# Designing a minibinder against a Bacteroidota protein

The target is a secretion system C-terminal sorting domain-containing protein from Bacteroidota.

Target sequence: MKKLLLITFLLFFSFSFAQQNRERSIVVSKNEPTLTLSSVTAYPNPFRLTTRINFRSTKNQLIEFSLKNLLGKTVYLEQINGKIGYNTIPFNRANLTKGMYIYTLQTETEIISKRLIIR

Starting binder sequence: SPHYSEEEVLAMLEFIKILVQIMLKKDPNKKDLKALLSIAKTLESTDDKELLRELLKVAERLKKEAEKSKEDDAPAIAAYFKFVIKVAKSLISQ

This is the structural model for those sequences.
Amino acid sequence: MKKLLLITFLLFFSFSFAQQNRERSIVVSKNEPTLTLSSVTAYPNPFRLTTRINFRSTKNQLIEFSLKNLLGKTVYLEQINGKIGYNTIPFNRANLTKGMYIYTLQTETEIISKRLIIR
Amino acid sequence: SPHYSEEEVLAMLEFIKILVQIMLKKDPNKKDLKALLSIAKTLESTDDKELLRELLKVAERLKKEAEKSKEDDAPAIAAYFKFVIKVAKSLISQ
């Protein structure tokens, strides 16, 4: 019984540390002038058939572009070789229904989320 | 009325948190957005019908505000909160 309580306590402690470290890491990233992605926009937005996701990057880096529907399900995922300077991701709605989506650009250190609206 | 799995509810709550954080960047003192963010975070760990009723009330106000707005994204925001209201009502009736 004491060993089970200790194991349970350690599991809760590890979970708390992981959660706290993740939140602390996010805060540190927000407070530093080392952001690598900027000027993130989708144009046109709203759009009917196609749009472009535009952004600037300060470094050559792998970027994950993803799109979530209103149920939070990822409905599109693409790996992008981001280049220093100006970048554009062409995007086709394909068979996605009209409505609001959230797109995310994710690097090793950053997550940027914006609304994408299909009409 | 459709039934939503626990997994679908958790995914919807995540979408709410992300959307509200985007909207708070534009309007950081919006009390209904702050309330919605807090409710969504709490509902991830608690199945509380009173909290779902609070979610419903806040979502109704935000939907009505979006319906009056002239912003390009306002119709999509209104439609999304209409969906949140539908899900909340379904969960309360279970």

None of these binders has been made or assayed, and all structures and outcomes are computed predictions.

## 1. F83Y

F83Y adds a hydroxyl to a ring on the binder's helix 4. The starting design has no reliable placement on the target, so F83 has no assignable partners. The variant ranks worse and is set aside. Its placement is also uncertain, leaving the loss unexplained.

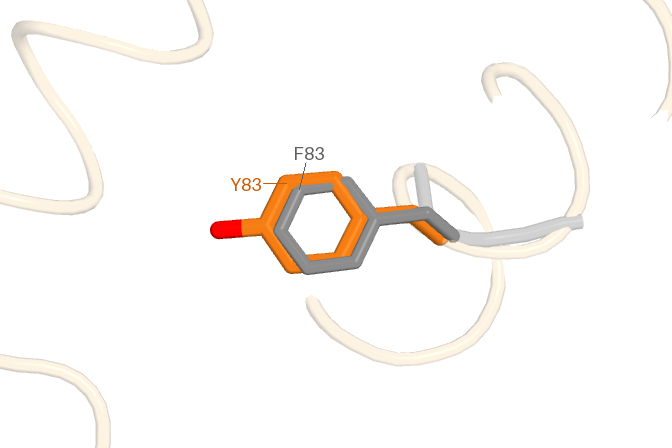
F83Y is shown with the old binder laid onto the new pose, old side chain gray and new orange; target residues, otherwise blue, are too distant to appear. In every panel, a dashed line is a polar contact in that particular model; the text follows the consensus of the predictions, so the two can differ.

## 2. D73N

D73N replaces an acid on binder helix 4, also without defined partners, with a neutral amide. By the score, this design is inferior to the start. The negative charge may matter, but neither design docks clearly enough to show why.

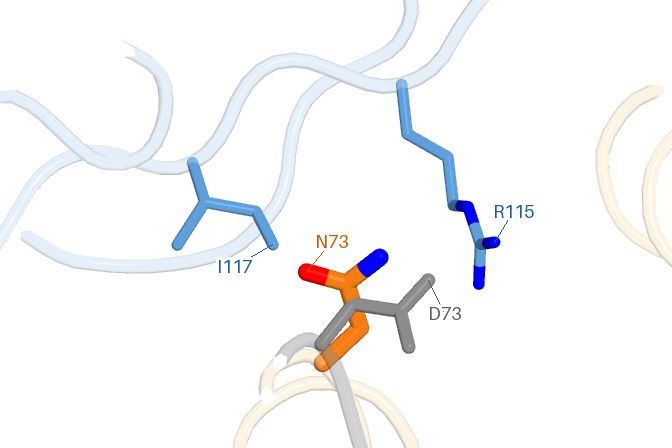
D73N appears with target residues R115 and I117.

## 3. A11L/F83R

A11L/F83R enlarges an alanine on binder helix 1 and trades the helix 4 ring for a positive charge. Neither old residue has dependable contacts. The pair ranks worse, so the start remains the best design so far. Docking is still unresolved, and neither edit can be singled out.

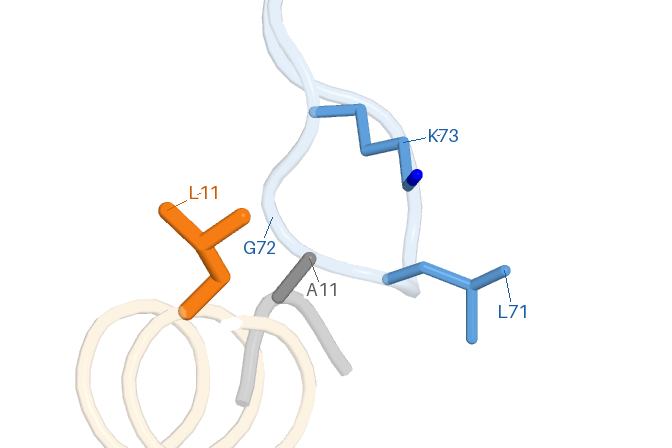
A11L is drawn beside target L71, G72 and K73.

## 4. R53K/K86P

R53K/K86P swaps one basic residue for another on binder helix 3 and puts proline into helix 4, at positions with no established partners. This design ranks better, and both edits are carried forward. The binder now has a defined placement, although neither new residue consistently touches the target. The benefit may be indirect, perhaps through proline reshaping helix 4, but the edits are not tested separately.

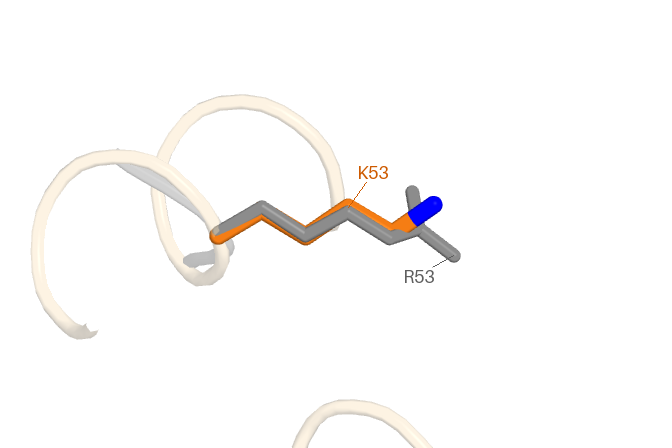
R53K is shown with the old binder laid onto the new pose and no target residue near enough to draw.

## 5. E8D/A11I/L19S

E8D/A11I/L19S alters binder helix 1, where E8 grazes target L71, A11 rests on target G72, and L19 lies against target M100 and R115. The result ranks far worse than design 4 and loses its defined placement. Replacing leucine with small, polar serine plausibly removes useful packing, though the shorter acid or bulky isoleucine could contribute.

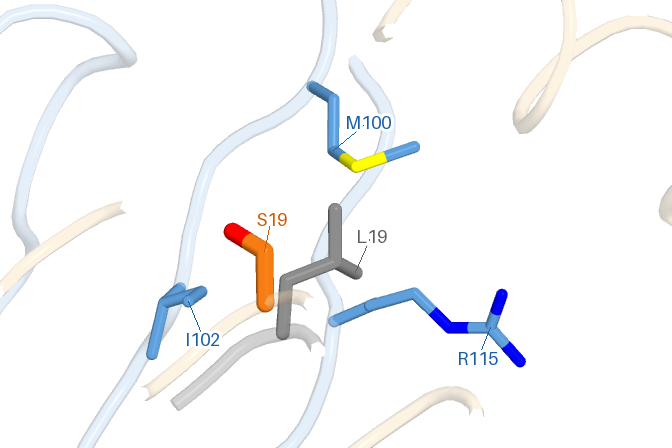
L19S, overlaid on the earlier pose, appears with target M100, I102 and R115.

## 6. M12I/Q21R

In M12I/Q21R, both edits fall on binder helix 1: M12 meets target L71, while Q21 has no lasting partner. This variant is far inferior by the score and cannot be placed reliably. Isoleucine branches near the backbone and may fit against the target leucine less easily than flexible methionine, though the added arginine is not ruled out.

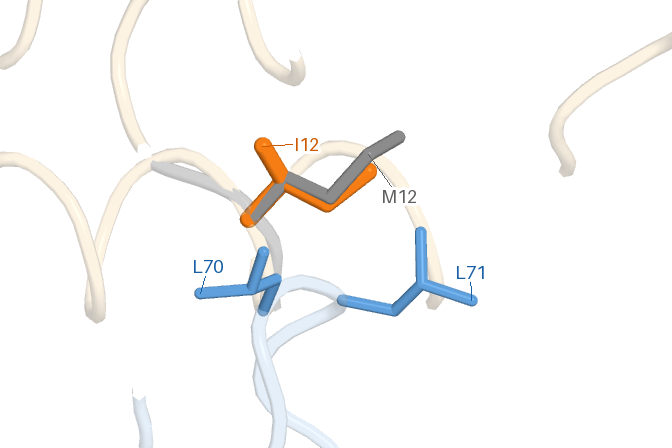
M12I is shown near target L70 and L71.

## 7. K26E

K26E reverses the charge of a lysine on binder helix 1 that makes no persistent target contact. The design ranks far better and becomes the best design so far. The new glutamate forms a salt bridge with target R115. The likely explanation is electrostatic: a positive side chain that could repel this arginine gives way to one that attracts it.

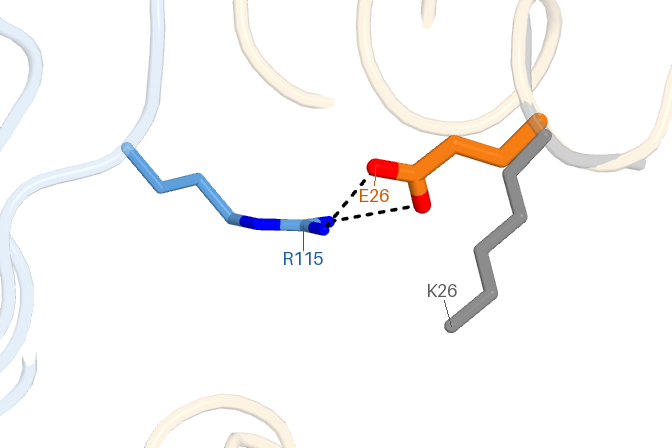
K26E appears with target R115, the old binder laid onto the new pose.

## 8. M12V

M12V shortens the binder methionine that lies against target L71. Compared with design 7, the variant ranks far worse, and its docking becomes uncertain. Because the edit stands alone, the loss belongs to position 12. Valine is still hydrophobic, so methionine's reach, flexibility or greater preference for helices probably matters.

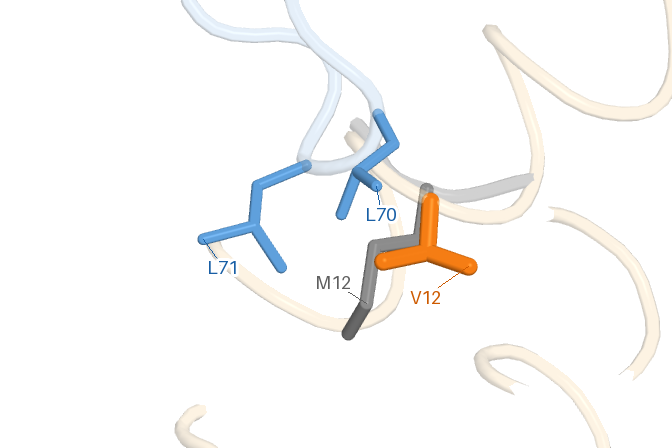
M12V is drawn alongside target L70 and L71.

## 9. F15W/I18V/F83Y

F15W/I18V/F83Y enlarges two binder rings and trims an isoleucine. On helix 1, F15 nestles among target K68, N69, L70, G72, Y101 and I102, and I18 touches target I102. On helix 4, F83 covers target L70 and L71.

By the score the combination is far inferior, with no dependable placement. Tryptophan may crowd a snug site, valine may fall short, or tyrosine's hydroxyl may sit poorly against leucines; these effects cannot be separated.

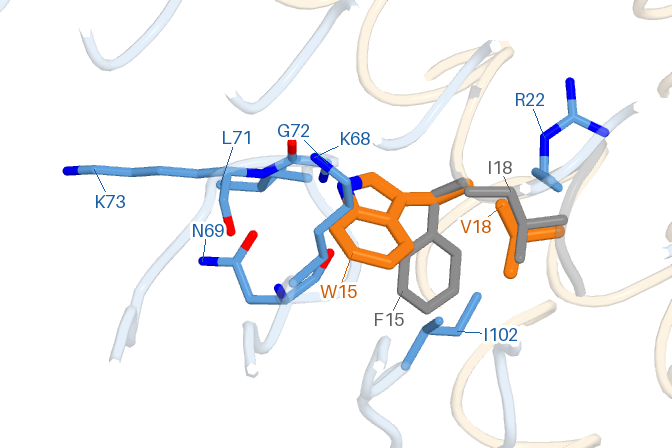
F15W/I18V is overlaid on the earlier pose, with target residues including K68, N69, G72 and I102.

## 10. F15D/Q21D/I22D

F15D/Q21D/I22D places aspartates along binder helix 1. F15 occupies the site around target L70 and I102, Q21 has no regular partner, and I22 rests on the target strand at S113, K114 and R115. The design ranks far worse and no longer docks clearly. Even near basic target residues, short acids probably cannot replace hydrophobic packing, and they may also destabilize the helix.

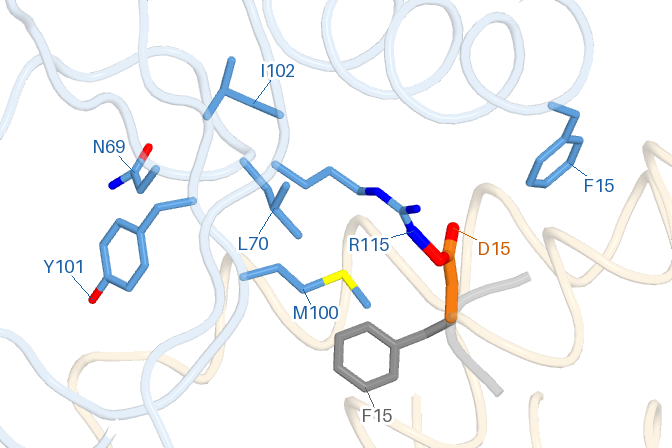
Binder edit F15D is shown with target residues including N69, L70, M100, Y101 and I102.

## 11. A11N/Q21R

A11N/Q21R changes the binder alanine against target G72 and the unengaged glutamine on the same helix. The ranking is essentially unchanged, and design 7 stays the best design so far. N11 still meets target G72, while R21 finds no stable partner. Both edits seem tolerated, which points toward M12I as the likelier problem in design 6.

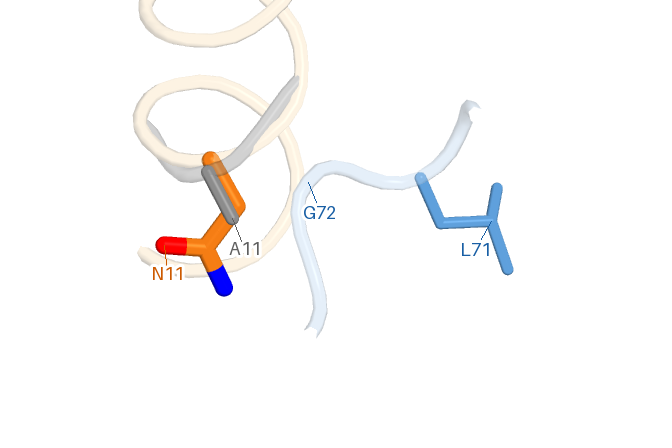
A11N appears next to target L71 and G72.

## 12. F83I

F83I replaces the binder ring spanning target L70 and L71 with a branched aliphatic side chain. This single edit ranks far worse. I83 keeps target L70 but loses L71, and a new contact between binder Y80 and target M100 does not compensate. The broad phenyl ring appears better suited to covering both leucines.

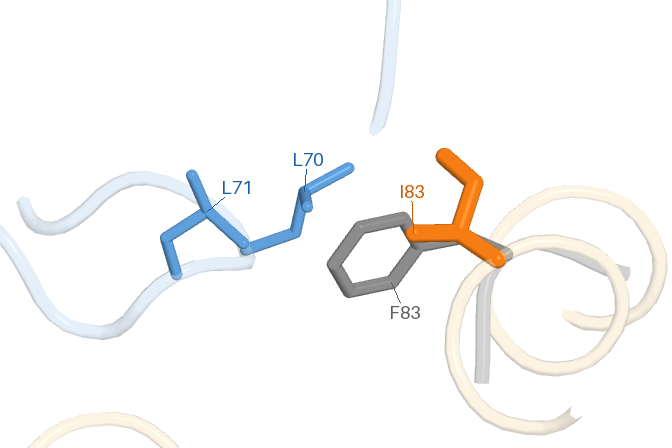
F83I is drawn with target L70 and L71.

## 13. M12I/Q21R/F83V

M12I/Q21R/F83V edits binder M12 and F83, which share target L71, along with the unengaged Q21. F83 also touches target L70. The outcome is far inferior by the score. I12 still reaches target L71, but V83 holds only target L70. The resemblance to F83I suggests that losing the ring is costly, although M12I may add to the loss.

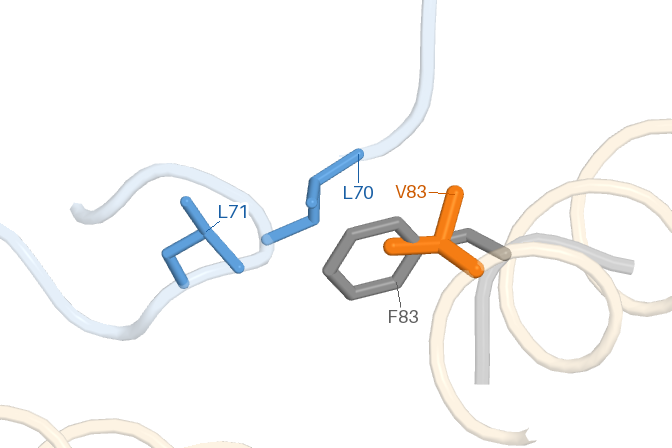
F83V is shown beside target L70 and L71.

## 14. L19M

L19M puts a longer, unbranched side chain where binder helix 1 meets target M100 and R115. It ranks worse than design 7. M19 retains those partners and adds target I102, so extra contacts do not guarantee improvement. The contacts leave the loss unexplained, though immobilizing a more flexible side chain may carry a cost.

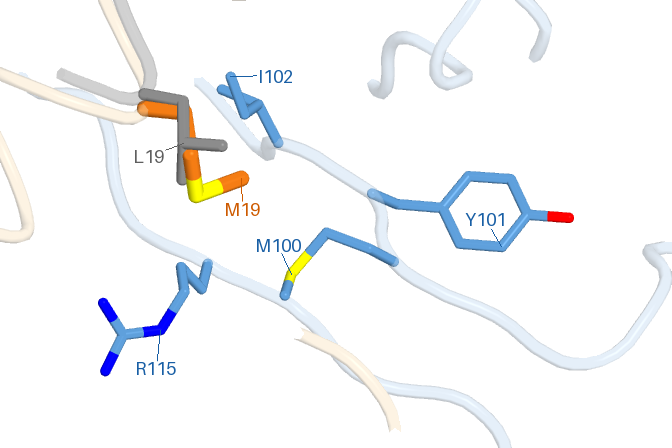
L19M appears among target M100, Y101, I102 and R115.

## 15. A11E/I22P/D73I

A11E/I22P/D73I affects binder helices 1 and 4. A11 touches target G72, I22 lies along target S113 to R115, and D73 forms a salt bridge with target R115. The variant ranks far worse, without a trustworthy placement. Proline may distort helix 1, and isoleucine cannot form the salt bridge, but no edit, including A11E, is isolated.

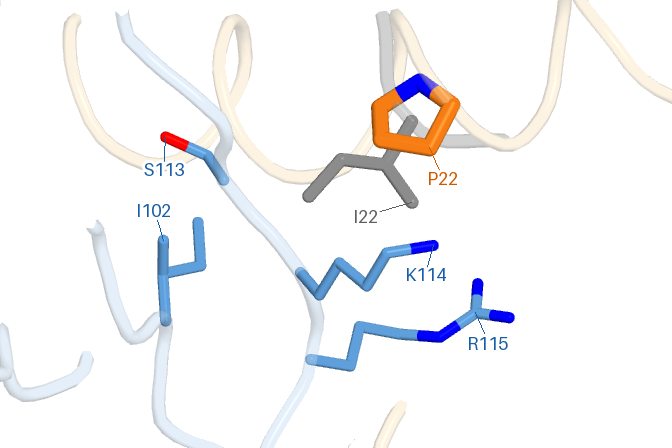
I22P, overlaid on the earlier pose, is shown with target I102, S113, K114 and R115.

## 16. E14F

E14F introduces an aromatic ring on binder helix 1, replacing a glutamate with no sustained target contact. By the score it is far inferior, and the placement becomes unreliable. No direct contact of E14 accounts for this. The acid might support the helix or the overall charge balance, or the ring might disturb neighboring packing.

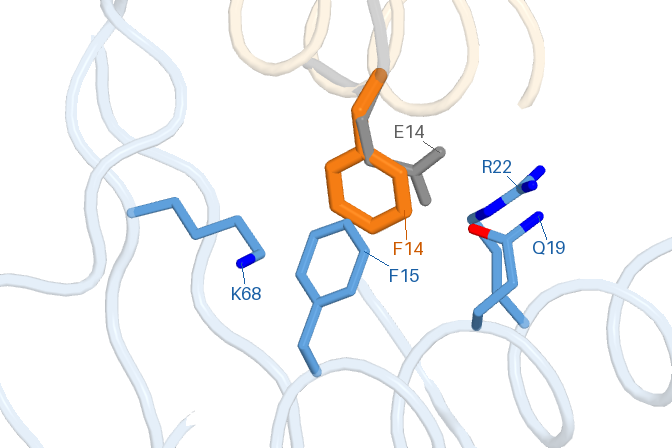
E14F is overlaid on the earlier pose with the target's F15, Q19, R22 and K68.

## 17. D73E/A76L/F83L

D73E/A76L/F83L changes binder helix 4, where D73 pairs with target R115, A76 sits against target I117, and F83 spans target L70 and L71. The design ranks far worse and has no clear docking arrangement. Leucine may be too large at position 76, the longer acid may shift the salt bridge, and removing the ring could hurt as it does in design 12.

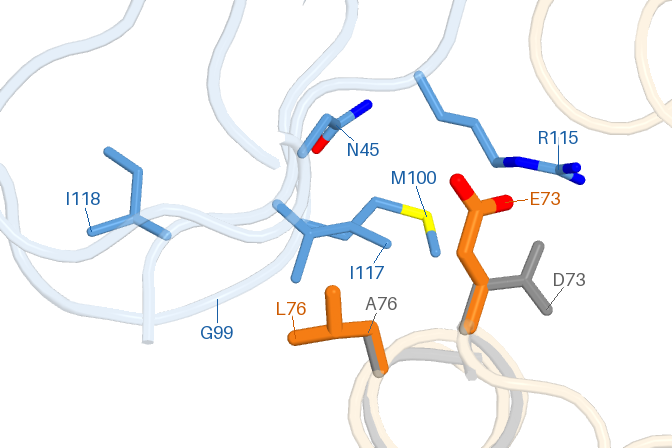
D73E/A76L, overlaid on the earlier pose, appears with target residues including M100, R115 and I117.

## 18. S5T/E6A/I77T

S5T/E6A/I77T edits a binder loop, helix 1 and helix 4, respectively. S5 and E6 lack regular target partners, while I77 presses against target M100. This design is superior to design 7 by the score, and all three edits are kept.

T5 and A6 remain unengaged, T77 only brushes target M100, and binder F15 now reaches that methionine. The smaller threonine may let the ring settle against it, though the other edits could share the credit.

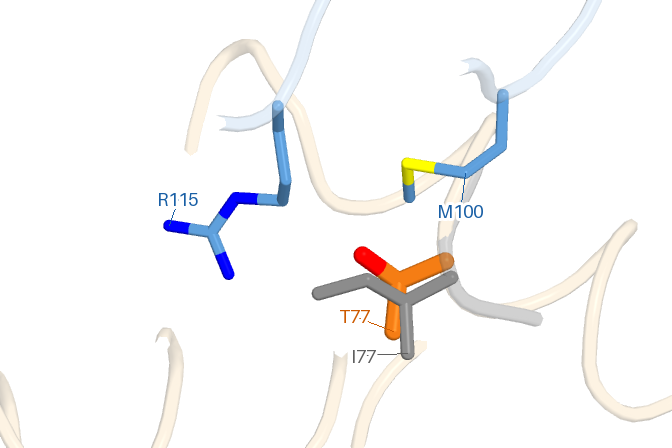
I77T is drawn with target M100 and R115.

## What this target wants from a binder

Design 18 is the best overall. It carries S5T/E6A/K26E/R53K/I77T/K86P, ranks far better than the start, and has a confidently predicted interface.

Final binder sequence: SPHYTAEEVLAMLEFIKILVQIMLKEDPNKKDLKALLSIAKTLESTDDKELLKELLKVAERLKKEAEKSKEDDAPATAAYFKFVIPVAKSLISQ

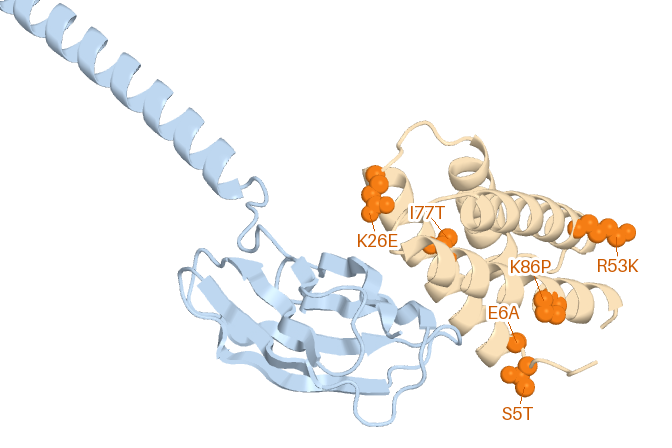
The final complex shows the target in pale blue and the binder in pale orange, with side chains that differ from the start as orange spheres.

The predictions favor a hydrophobic face built from binder helices 1 and 4. At its center, F15 fits between the target's K68 to G72 segment and its M100 to I102 strand. The target's loop leucines call for particular binder shapes: flexible methionine at 12 against L71, and phenylalanine at 83 across L70 and L71. Binder Y80 adds another ring against target L70.

Along the target strands, the favored design uses aliphatic binder residues I18, L19 and I22, with leucine preferred over methionine at 19. Small binder residues A11 and A76 face target G72 and I117, respectively, although position 11 also appears to accept asparagine. Binder acids E26 and D73 both pair with target R115, and K26E is the clearest gain from a single edit.

The predictions argue against lysine at binder position 26, neutralizing D73, placing phenylalanine at 14, or substituting beta-branched side chains at 12 or 83. They also disfavor replacing F15, putting small polar residues at 19 or 22, introducing proline at 22, and enlarging A76, though that evidence comes only from combined edits.